# A nanobody against a YqcC-like protein

The target is a YqcC-like domain-containing protein from Lacimicrobium, and the sequence used here may be a single domain of it. Its binding site combines aromatic and greasy helical residues with neighbouring loops and a few charged side chains.

Target: MSAVSSKHKQTLRLLGRLRLSLEQQALWQSVPPSSAELASEQPFCCDTLMFEQWLQFVFIPKMEALCQHQLPLPGHMSLLPMAEQAWPEHVRGSELMQTLHAFDQLYRQEP

Starting nanobody: QVQLQESGGGLVQAGGSLRLSCAASGNISRFALMGWYRQAPGKEREFVAAIFNNGRTLYADSVKGRFTISRDNAKNTVYLQMNSLKPEDTAVYYCASDVQEYWGQGTQVTVSS

Computed backbone of the complex, before any changes:
């Protein structure tokens, strides 16, 4: 019983760190785009769906919902290698990258 | 609930090619990201490639230029084209959805020297 609560708690702490570190790197959208832009603009405007937009609008909300409802968490996670491919070298060594590494370490176990 | 099933693995000589498929039981267009991962014996599962629903791709450095991920939403299938295979590519390959909440059972790829 407590093991499920512990991993959910650790995940929530890491999600908070992730948000703060995305903000520190100016990768967090503080003013949301319009609903139409959010739904349709990803393939076209200055970009396709960026990895940081996936983190902000898909990953974080889904993981928060799993934690808040005490639902099963993914058995494995691999975020850091994707970030290394998505972001330039000046992001490397940052708190953001350390947070993603911590996520991967928390979720490294097989079923 | 979505079920994922990989296929296309096998034994191949170094320098050869294989194409892996990941068939989904549901509409994969709802997932913003689909990915391929692999696990060699005694090693941690590692990222190989990802494809976003808008077609953008990411690859691990070890496979860049040799592997190509693609998706066909009409067939609910994600592919991994693997060229110039090396013995170090030997692993069980898994596909996974979105926040990696759904995983397939894996398909074995063995590259002989």
């Amino acid at each position: 019983m407590s093991a499920v609560s512990s991993k959910h708690k650790q995940t929530l702490r890491l999600l908070g760190r992730l948000r703060l570190s995305l903000e520190q790197q100016a990768l967090w959208q503080s003013v949301p785009p319009s609903s139409a832009e959010l739904a349709s603009e990803q393939p076209f405007c200055c970009d396709t769906l960026m990895f940081e937009q996936w983190l902000q609008f898909v990953f974080i909300p889904k993981m928060e919902a799993l934690c808040q409802h005490q639902l099963p968490l993914p058995g494995h996670m691999s975020l850091l290698p994707m970030a290394e491919q998505a972001w330039p070298e000046h992001v490397r060594g940052s708190e953001l990258m350390q947070t993603l590494h911590a996520f991967d370490q928390l979720y490294r176990q097989e079923p | 609930q979505v079920q994922l099933q990989e296929s296309g693995g096998g034994l191949v000589q170094a320098g050869g090619s294989l194409r892996l498929s990941c068939a989904a039981s549901g509409n994969i267009s709802r997932f913003a990201l689909m990915g391929w991962y692999r696990q060699a014996p005694g090693k941690e599962r590692e990222f190989v490639a990802a494809i976003f629903n808008n077609g953008r791709t990411l690859y691990a450095d070890s496979v860049k230029g040799r592997f190509t991920i693609s998706r066909d939403n009409a067939k609910n299938t994600v592919y991994l084209q693997m060229n110039s295979l090396k013995p170090e590519d030997t692993a069980v390959y898994y596909c996974a959805s979105d926040v990696q909440e759904y995983w397939g059972q894996g398909t074995q790829v063995t590259v002989s020297s």

Numbering runs sequentially along each chain rather than following an antibody scheme. All structures and binding changes here are computed predictions, not measurements. Each mutant is compared with the parent, the best design so far.

## CDR3 and its CDR2 neighbours

The first mutant changes the binder's arginine 56 to leucine and aspartate 98 to glutamine, and it ranks far worse. In the parent, Arg56 rests against target Met50, while Asp98 hydrogen-bonds to target Trp54 and forms a salt bridge with target Lys62. Neutral glutamine cannot make that bridge, but the mutant has no reliable pose, and neither edit can be blamed alone.

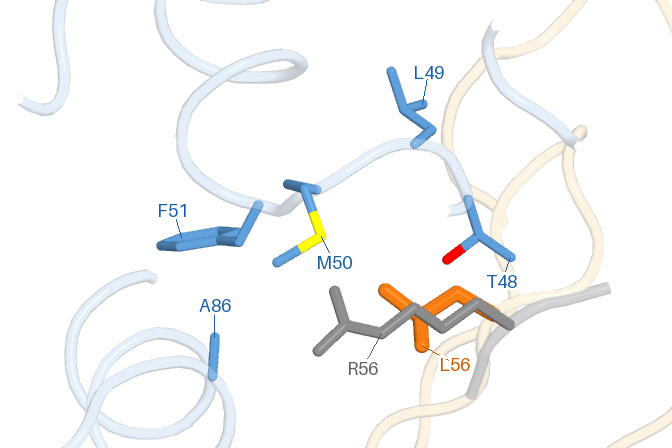
Arginine 56 to leucine, overlaid on the parent's pose near target Met50, with the old side chain gray, the new one orange and target residues blue. Dashes in these pictures mark polar contacts in a single prediction; some don't hold up in repeat predictions, and the text doesn't count them.

Aspartate 98 to valine with glutamine 100 to serine also ranks far worse. The parent's Gln100 touches target Met77 and hydrogen-bonds to the backbone of target Ser78. Serine may be too short for this, and valine offers neither of aspartate's polar interactions, though the pose is too uncertain to check.

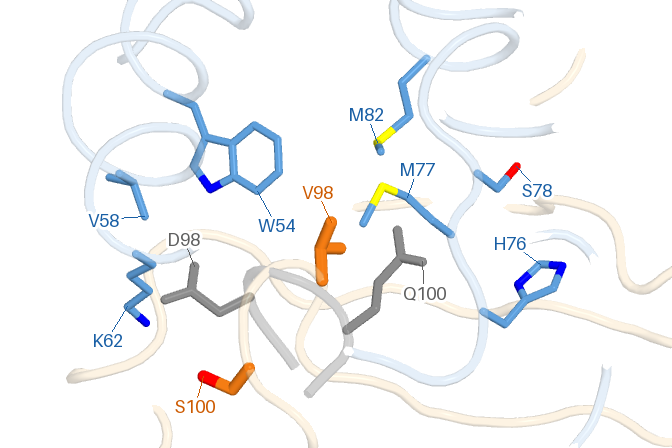
Aspartate 98 to valine and glutamine 100 to serine, overlaid on the parent's pose near target Trp54, Lys62 and Ser78.

Combining asparagine 54 to histidine with aspartate 98 to asparagine gives a mutant that ranks worse. A ring replaces the amide lying against target Thr48, and binder position 98 keeps its shape but loses its charge. Either could matter, since no dependable pose emerges.

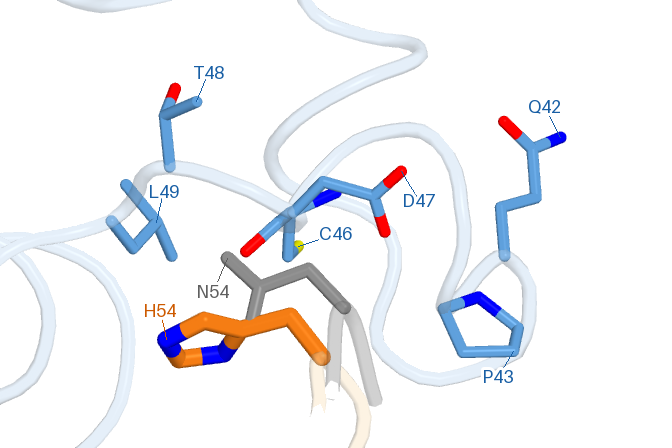
Asparagine 54 to histidine, near target Asp47 and Thr48.

With glutamine 100 to phenylalanine, the ranking is about the same. The ring keeps target Met77 and adds target Pro74 and Leu79, while binder Val99 picks up target Val58. The hydrogen bond to target Ser78 disappears, so the extra packing may merely offset it.

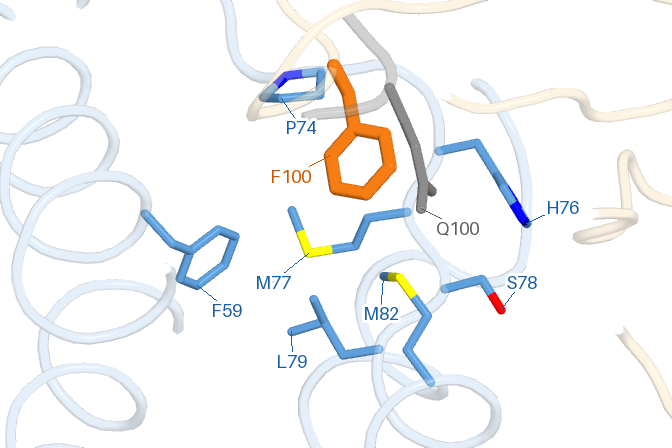
Glutamine 100 to phenylalanine, among target Pro74, Met77 and Leu79.

Glutamate 101 to proline ranks far worse and leaves the binder's placement unresolved. Proline cannot form the parent's salt bridge from Glu101 to target Lys62, and it also restricts the backbone. Lost charge and a distorted CDR3 are both plausible causes.

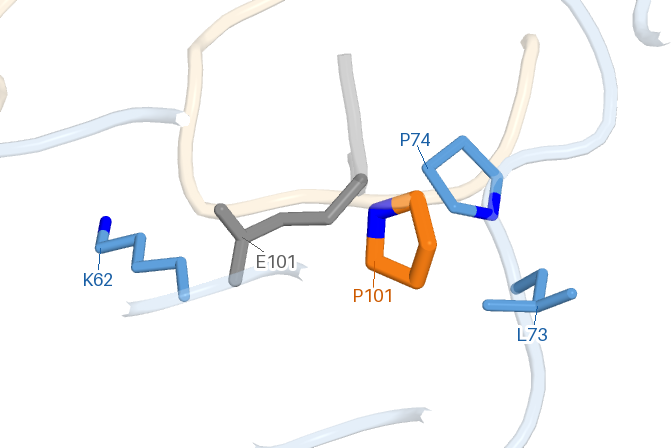
Glutamate 101 to proline, overlaid on the parent's pose beside target Lys62.

## CDR1, CDR2 and the surface around target Trp54

The mutant carrying phenylalanine 52 to tryptophan and arginine 56 to leucine ranks worse. The parent's Phe52 nestles against target Phe51 and Trp54, where a larger ring might not fit. However, the pose is unreliable, and replacing Arg56 beside target Met50 could equally be responsible.

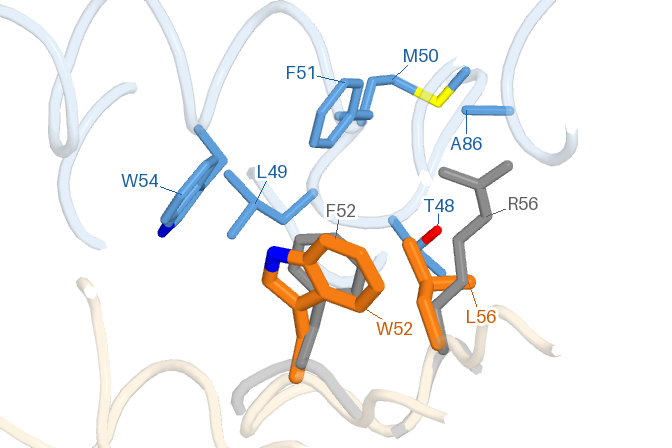
Phenylalanine 52 to tryptophan and arginine 56 to leucine, overlaid on the parent's pose near target Met50, Phe51 and Trp54.

Leucine 33 to glycine plus leucine 58 to methionine likewise ranks worse. Both binder leucines touch target Met82, with Leu33 also meeting target Trp54 and Leu58 meeting target Gln85 and Ala86. Glycine may leave a cavity and methionine may fit less snugly, but there is no trustworthy pose to consult.

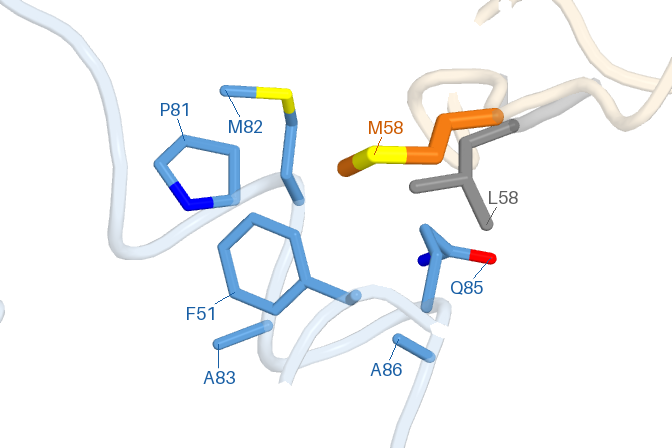
Leucine 58 to methionine, overlaid on the parent's pose near target Met82, Gln85 and Ala86.

Pairing leucine 33 to methionine with glutamate 101 to tryptophan ranks worse too, again without a settled pose. The first edit reshapes a greasy contact with target Trp54 and Met82, and the second removes a charged partner of target Lys62. Their effects cannot be separated.

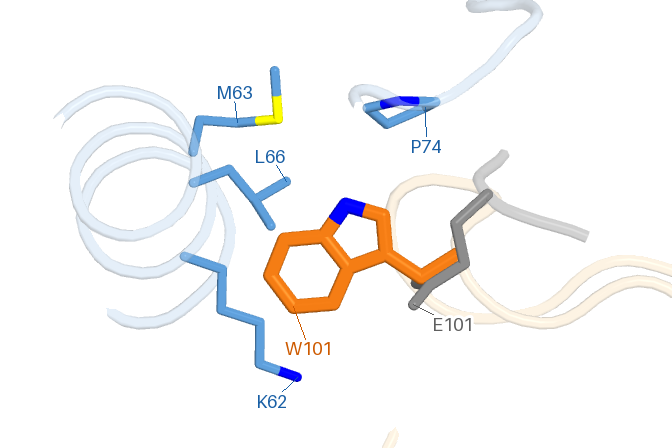
Glutamate 101 to tryptophan, near target Lys62 and Leu66.

Asparagine 54 to glycine ranks better. Asparagine leans on target Thr48, whereas glycine only grazes target Cys46 and Thr48, so added contact does not explain the gain. Glycine allows backbone angles that other residues find costly, which may help CDR2 settle against the target. This mutant becomes the parent.

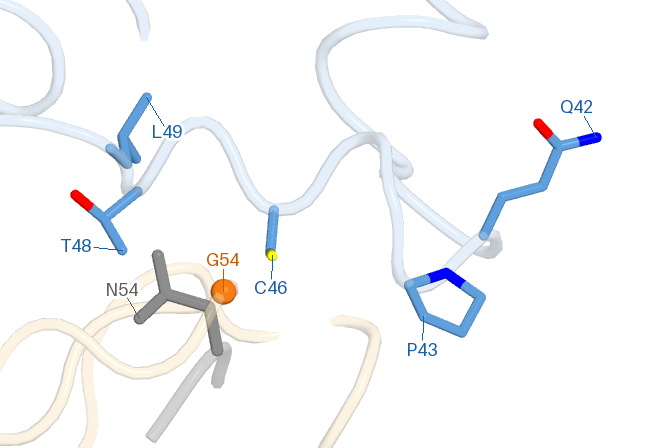
Asparagine 54 to glycine, beside target Cys46 and Thr48.

On this background, alanine 32 to isoleucine ranks worse. Alanine touches target Val58, and isoleucine extends to target Leu49 and Trp54 as well. More contact is evidently not enough, and the branched side chain may crowd the site.

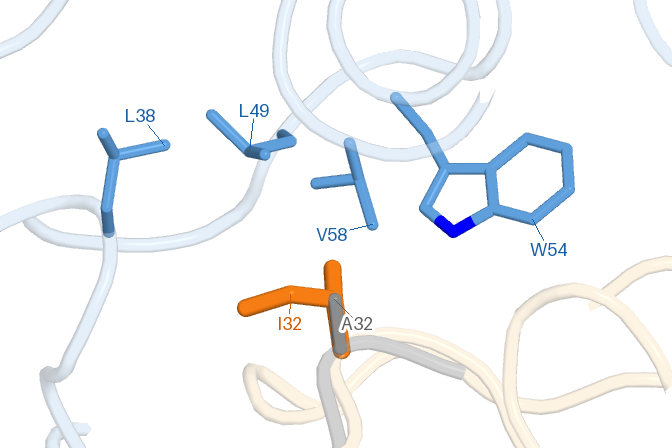
Alanine 32 to isoleucine, among target Leu49, Trp54 and Val58.

Changing phenylalanine 52 to glycine yields a mutant that ranks far worse and cannot be placed with confidence. In the current parent, the ring lies against target Leu49, Phe51 and Trp54. Removing it probably leaves this hydrophobic cluster uncovered.

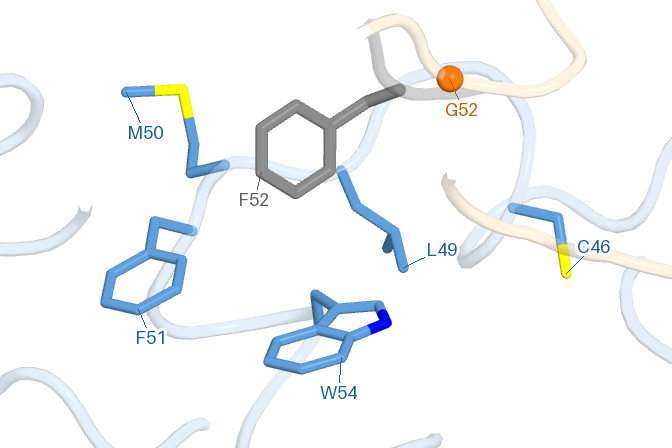
Phenylalanine 52 to glycine, near target Leu49, Phe51 and Trp54.

## CDR3 and the edges of the interface

Valine 99 to serine ranks far worse. The parent's valine sits against target Trp54, Phe59 and Lys62. A small hydroxyl-bearing side chain is probably a poor match for those rings and lysine's hydrocarbon stem, although the mutant's pose is indeterminate.

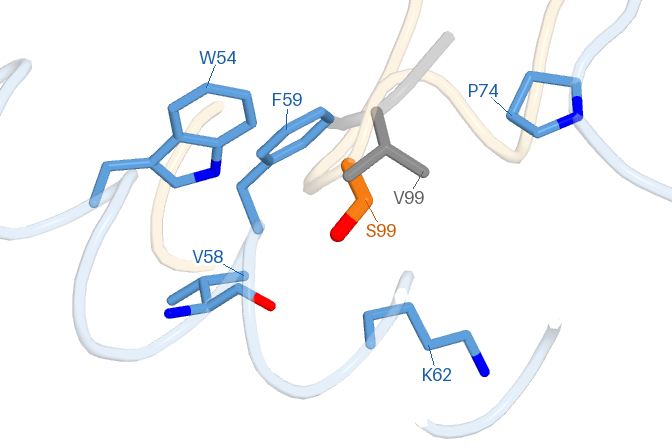
Valine 99 to serine, near target Trp54, Phe59 and Lys62.

Together, tyrosine 59 to valine and glutamine 100 to tryptophan rank better. Binder position 59 only brushes target Gln85, before and after. Trp100 gives up glutamine's hydrogen bond but spreads across target Trp54, Phe59, His76, Met77, Ser78, Leu79 and Met82. That broad packing is the likelier source of the gain, though this pair cannot establish it. Both edits join Gly54 in the new parent.

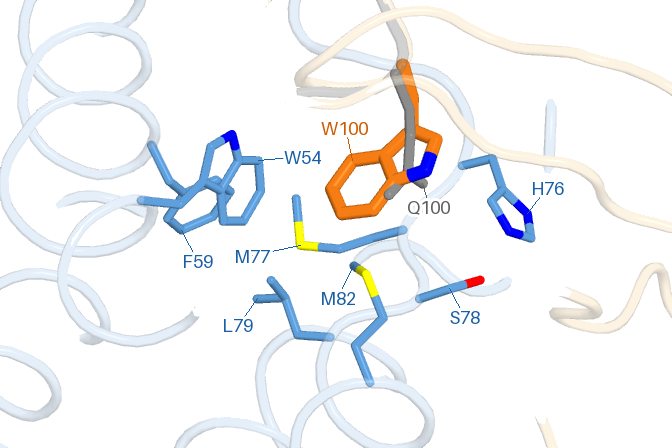
Glutamine 100 to tryptophan, surrounded by target Trp54, Phe59, Met77, Leu79 and Met82.

Arginine 30 to lysine leaves the ranking essentially unchanged, and neither residue keeps steady contact with the target. Elsewhere, binder Asp98 regains the salt bridge to target Lys62, absent in this parent, while binder Glu44 loses its packing against target Arg108. The edit is not kept.

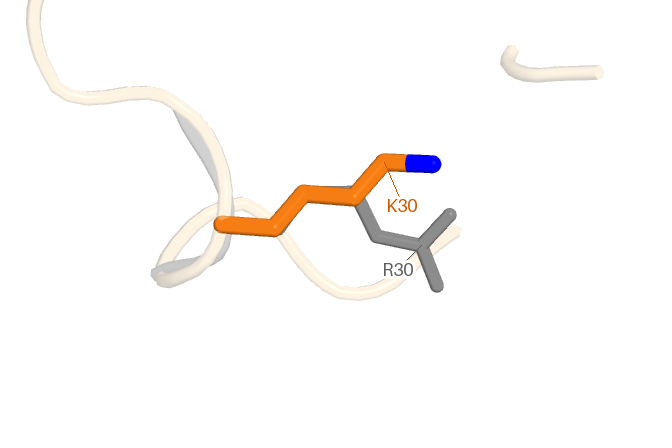
Arginine 30 to lysine, with no target residue close enough to draw.

Reverting glycine 54 to asparagine and valine 59 to tyrosine ranks worse. In this parent, binder Asn53 and Gly54 make backbone-to-backbone hydrogen bonds with target Leu49 and Asp47, respectively. Both bonds vanish, and Asn54 instead rests on target Thr48 and Leu49, while Tyr59 just skims target Gln85. New contacts from binder Ser29 to target Glu41 and binder Tyr37 to target Ser78 apparently do not compensate. Alongside the earlier single edit, this suggests that glycine lets the backbones pair.

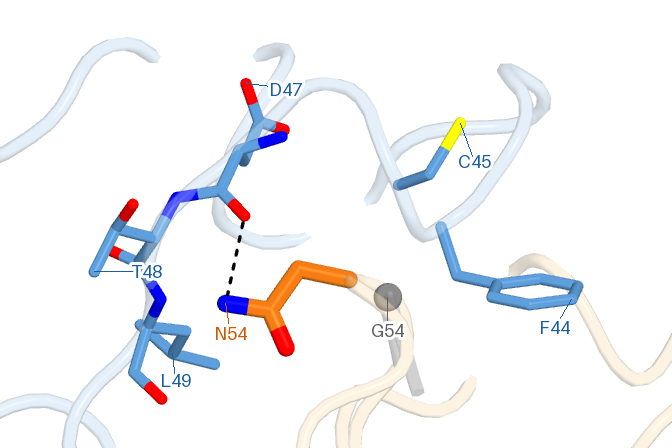
Glycine 54 to asparagine, beside target Asp47, Thr48 and Leu49.

Tryptophan 100 to methionine ranks worse. Of tryptophan's partners, methionine retains only target Met77 and Ser78. Binder Tyr37 gains contact with target Ser78 and binder Asp98 bridges to target Lys62, but binder Asn53 loses its backbone bond. This single edit supports a role for Trp100, probably because its broad ring spans the pocket as methionine cannot.

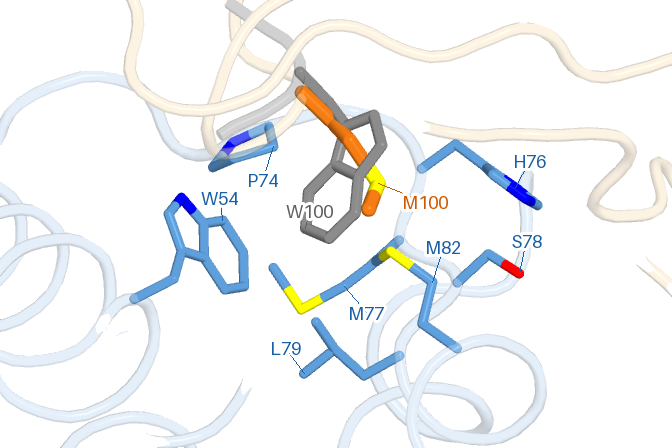
Tryptophan 100 to methionine, near target Trp54, Met77 and Ser78.

With aspartate 98 to proline, the mutant ranks worse. Proline still touches target Trp54 but cannot replace aspartate's hydrogen bond to it, and binder Asn53 again loses its backbone bond to target Leu49. As this parent lacks the Asp98 salt bridge, the cost more likely reflects lost hydrogen bonds or a constrained loop.

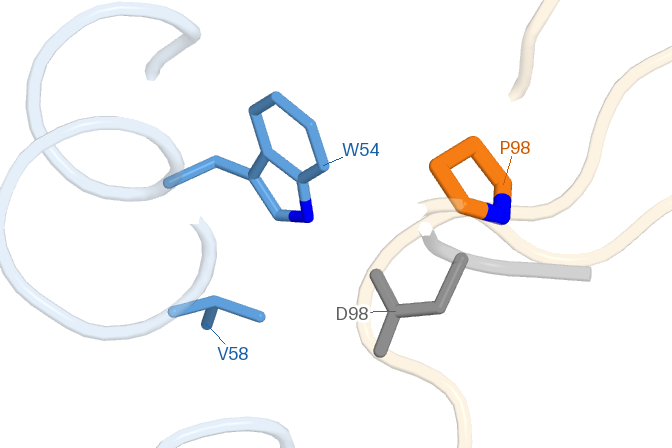
Aspartate 98 to proline, beside target Trp54 and Val58.

## The interface as a whole

The best design carries asparagine 54 to glycine, tyrosine 59 to valine and glutamine 100 to tryptophan. It ranks far better than the starting nanobody, and its predicted interface is moderately confident.

Final nanobody: QVQLQESGGGLVQAGGSLRLSCAASGNISRFALMGWYRQAPGKEREFVAAIFNGGRTLVADSVKGRFTISRDNAKNTVYLQMNSLKPEDTAVYYCASDVWEYWGQGTQVTVSS

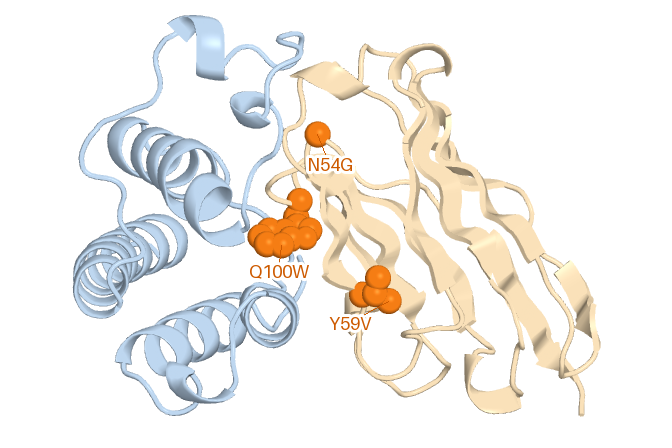
The final complex, with the target pale blue, the binder pale orange and side chains that differ from the start as orange spheres.

The predictions favor a binder that covers the hydrophobic surface around target Trp54. That means an aromatic ring at binder position 52, a nonpolar side chain such as valine at 99, and tryptophan at 100 reaching toward target Phe59 and Met82. Small residues are preferred nearby: alanine over isoleucine at binder position 32, and glycine at 54, where the backbones pair.

Among the binder's polar residues, the predictions favor keeping Asp98 for target Trp54 and Glu101 for target Lys62. Binder Leu33, Arg56 and Leu58 also contribute contacts, but change only in paired edits, so their individual needs remain uncertain, as does the value of Val59. The binder's framework contacts, including Glu44 with target Arg108 and Phe47 with target Met82, go untested. The edits to avoid are those that strip away hydrophobic packing, add bulk at binder positions 32 or 54, or replace the CDR3 acids with proline.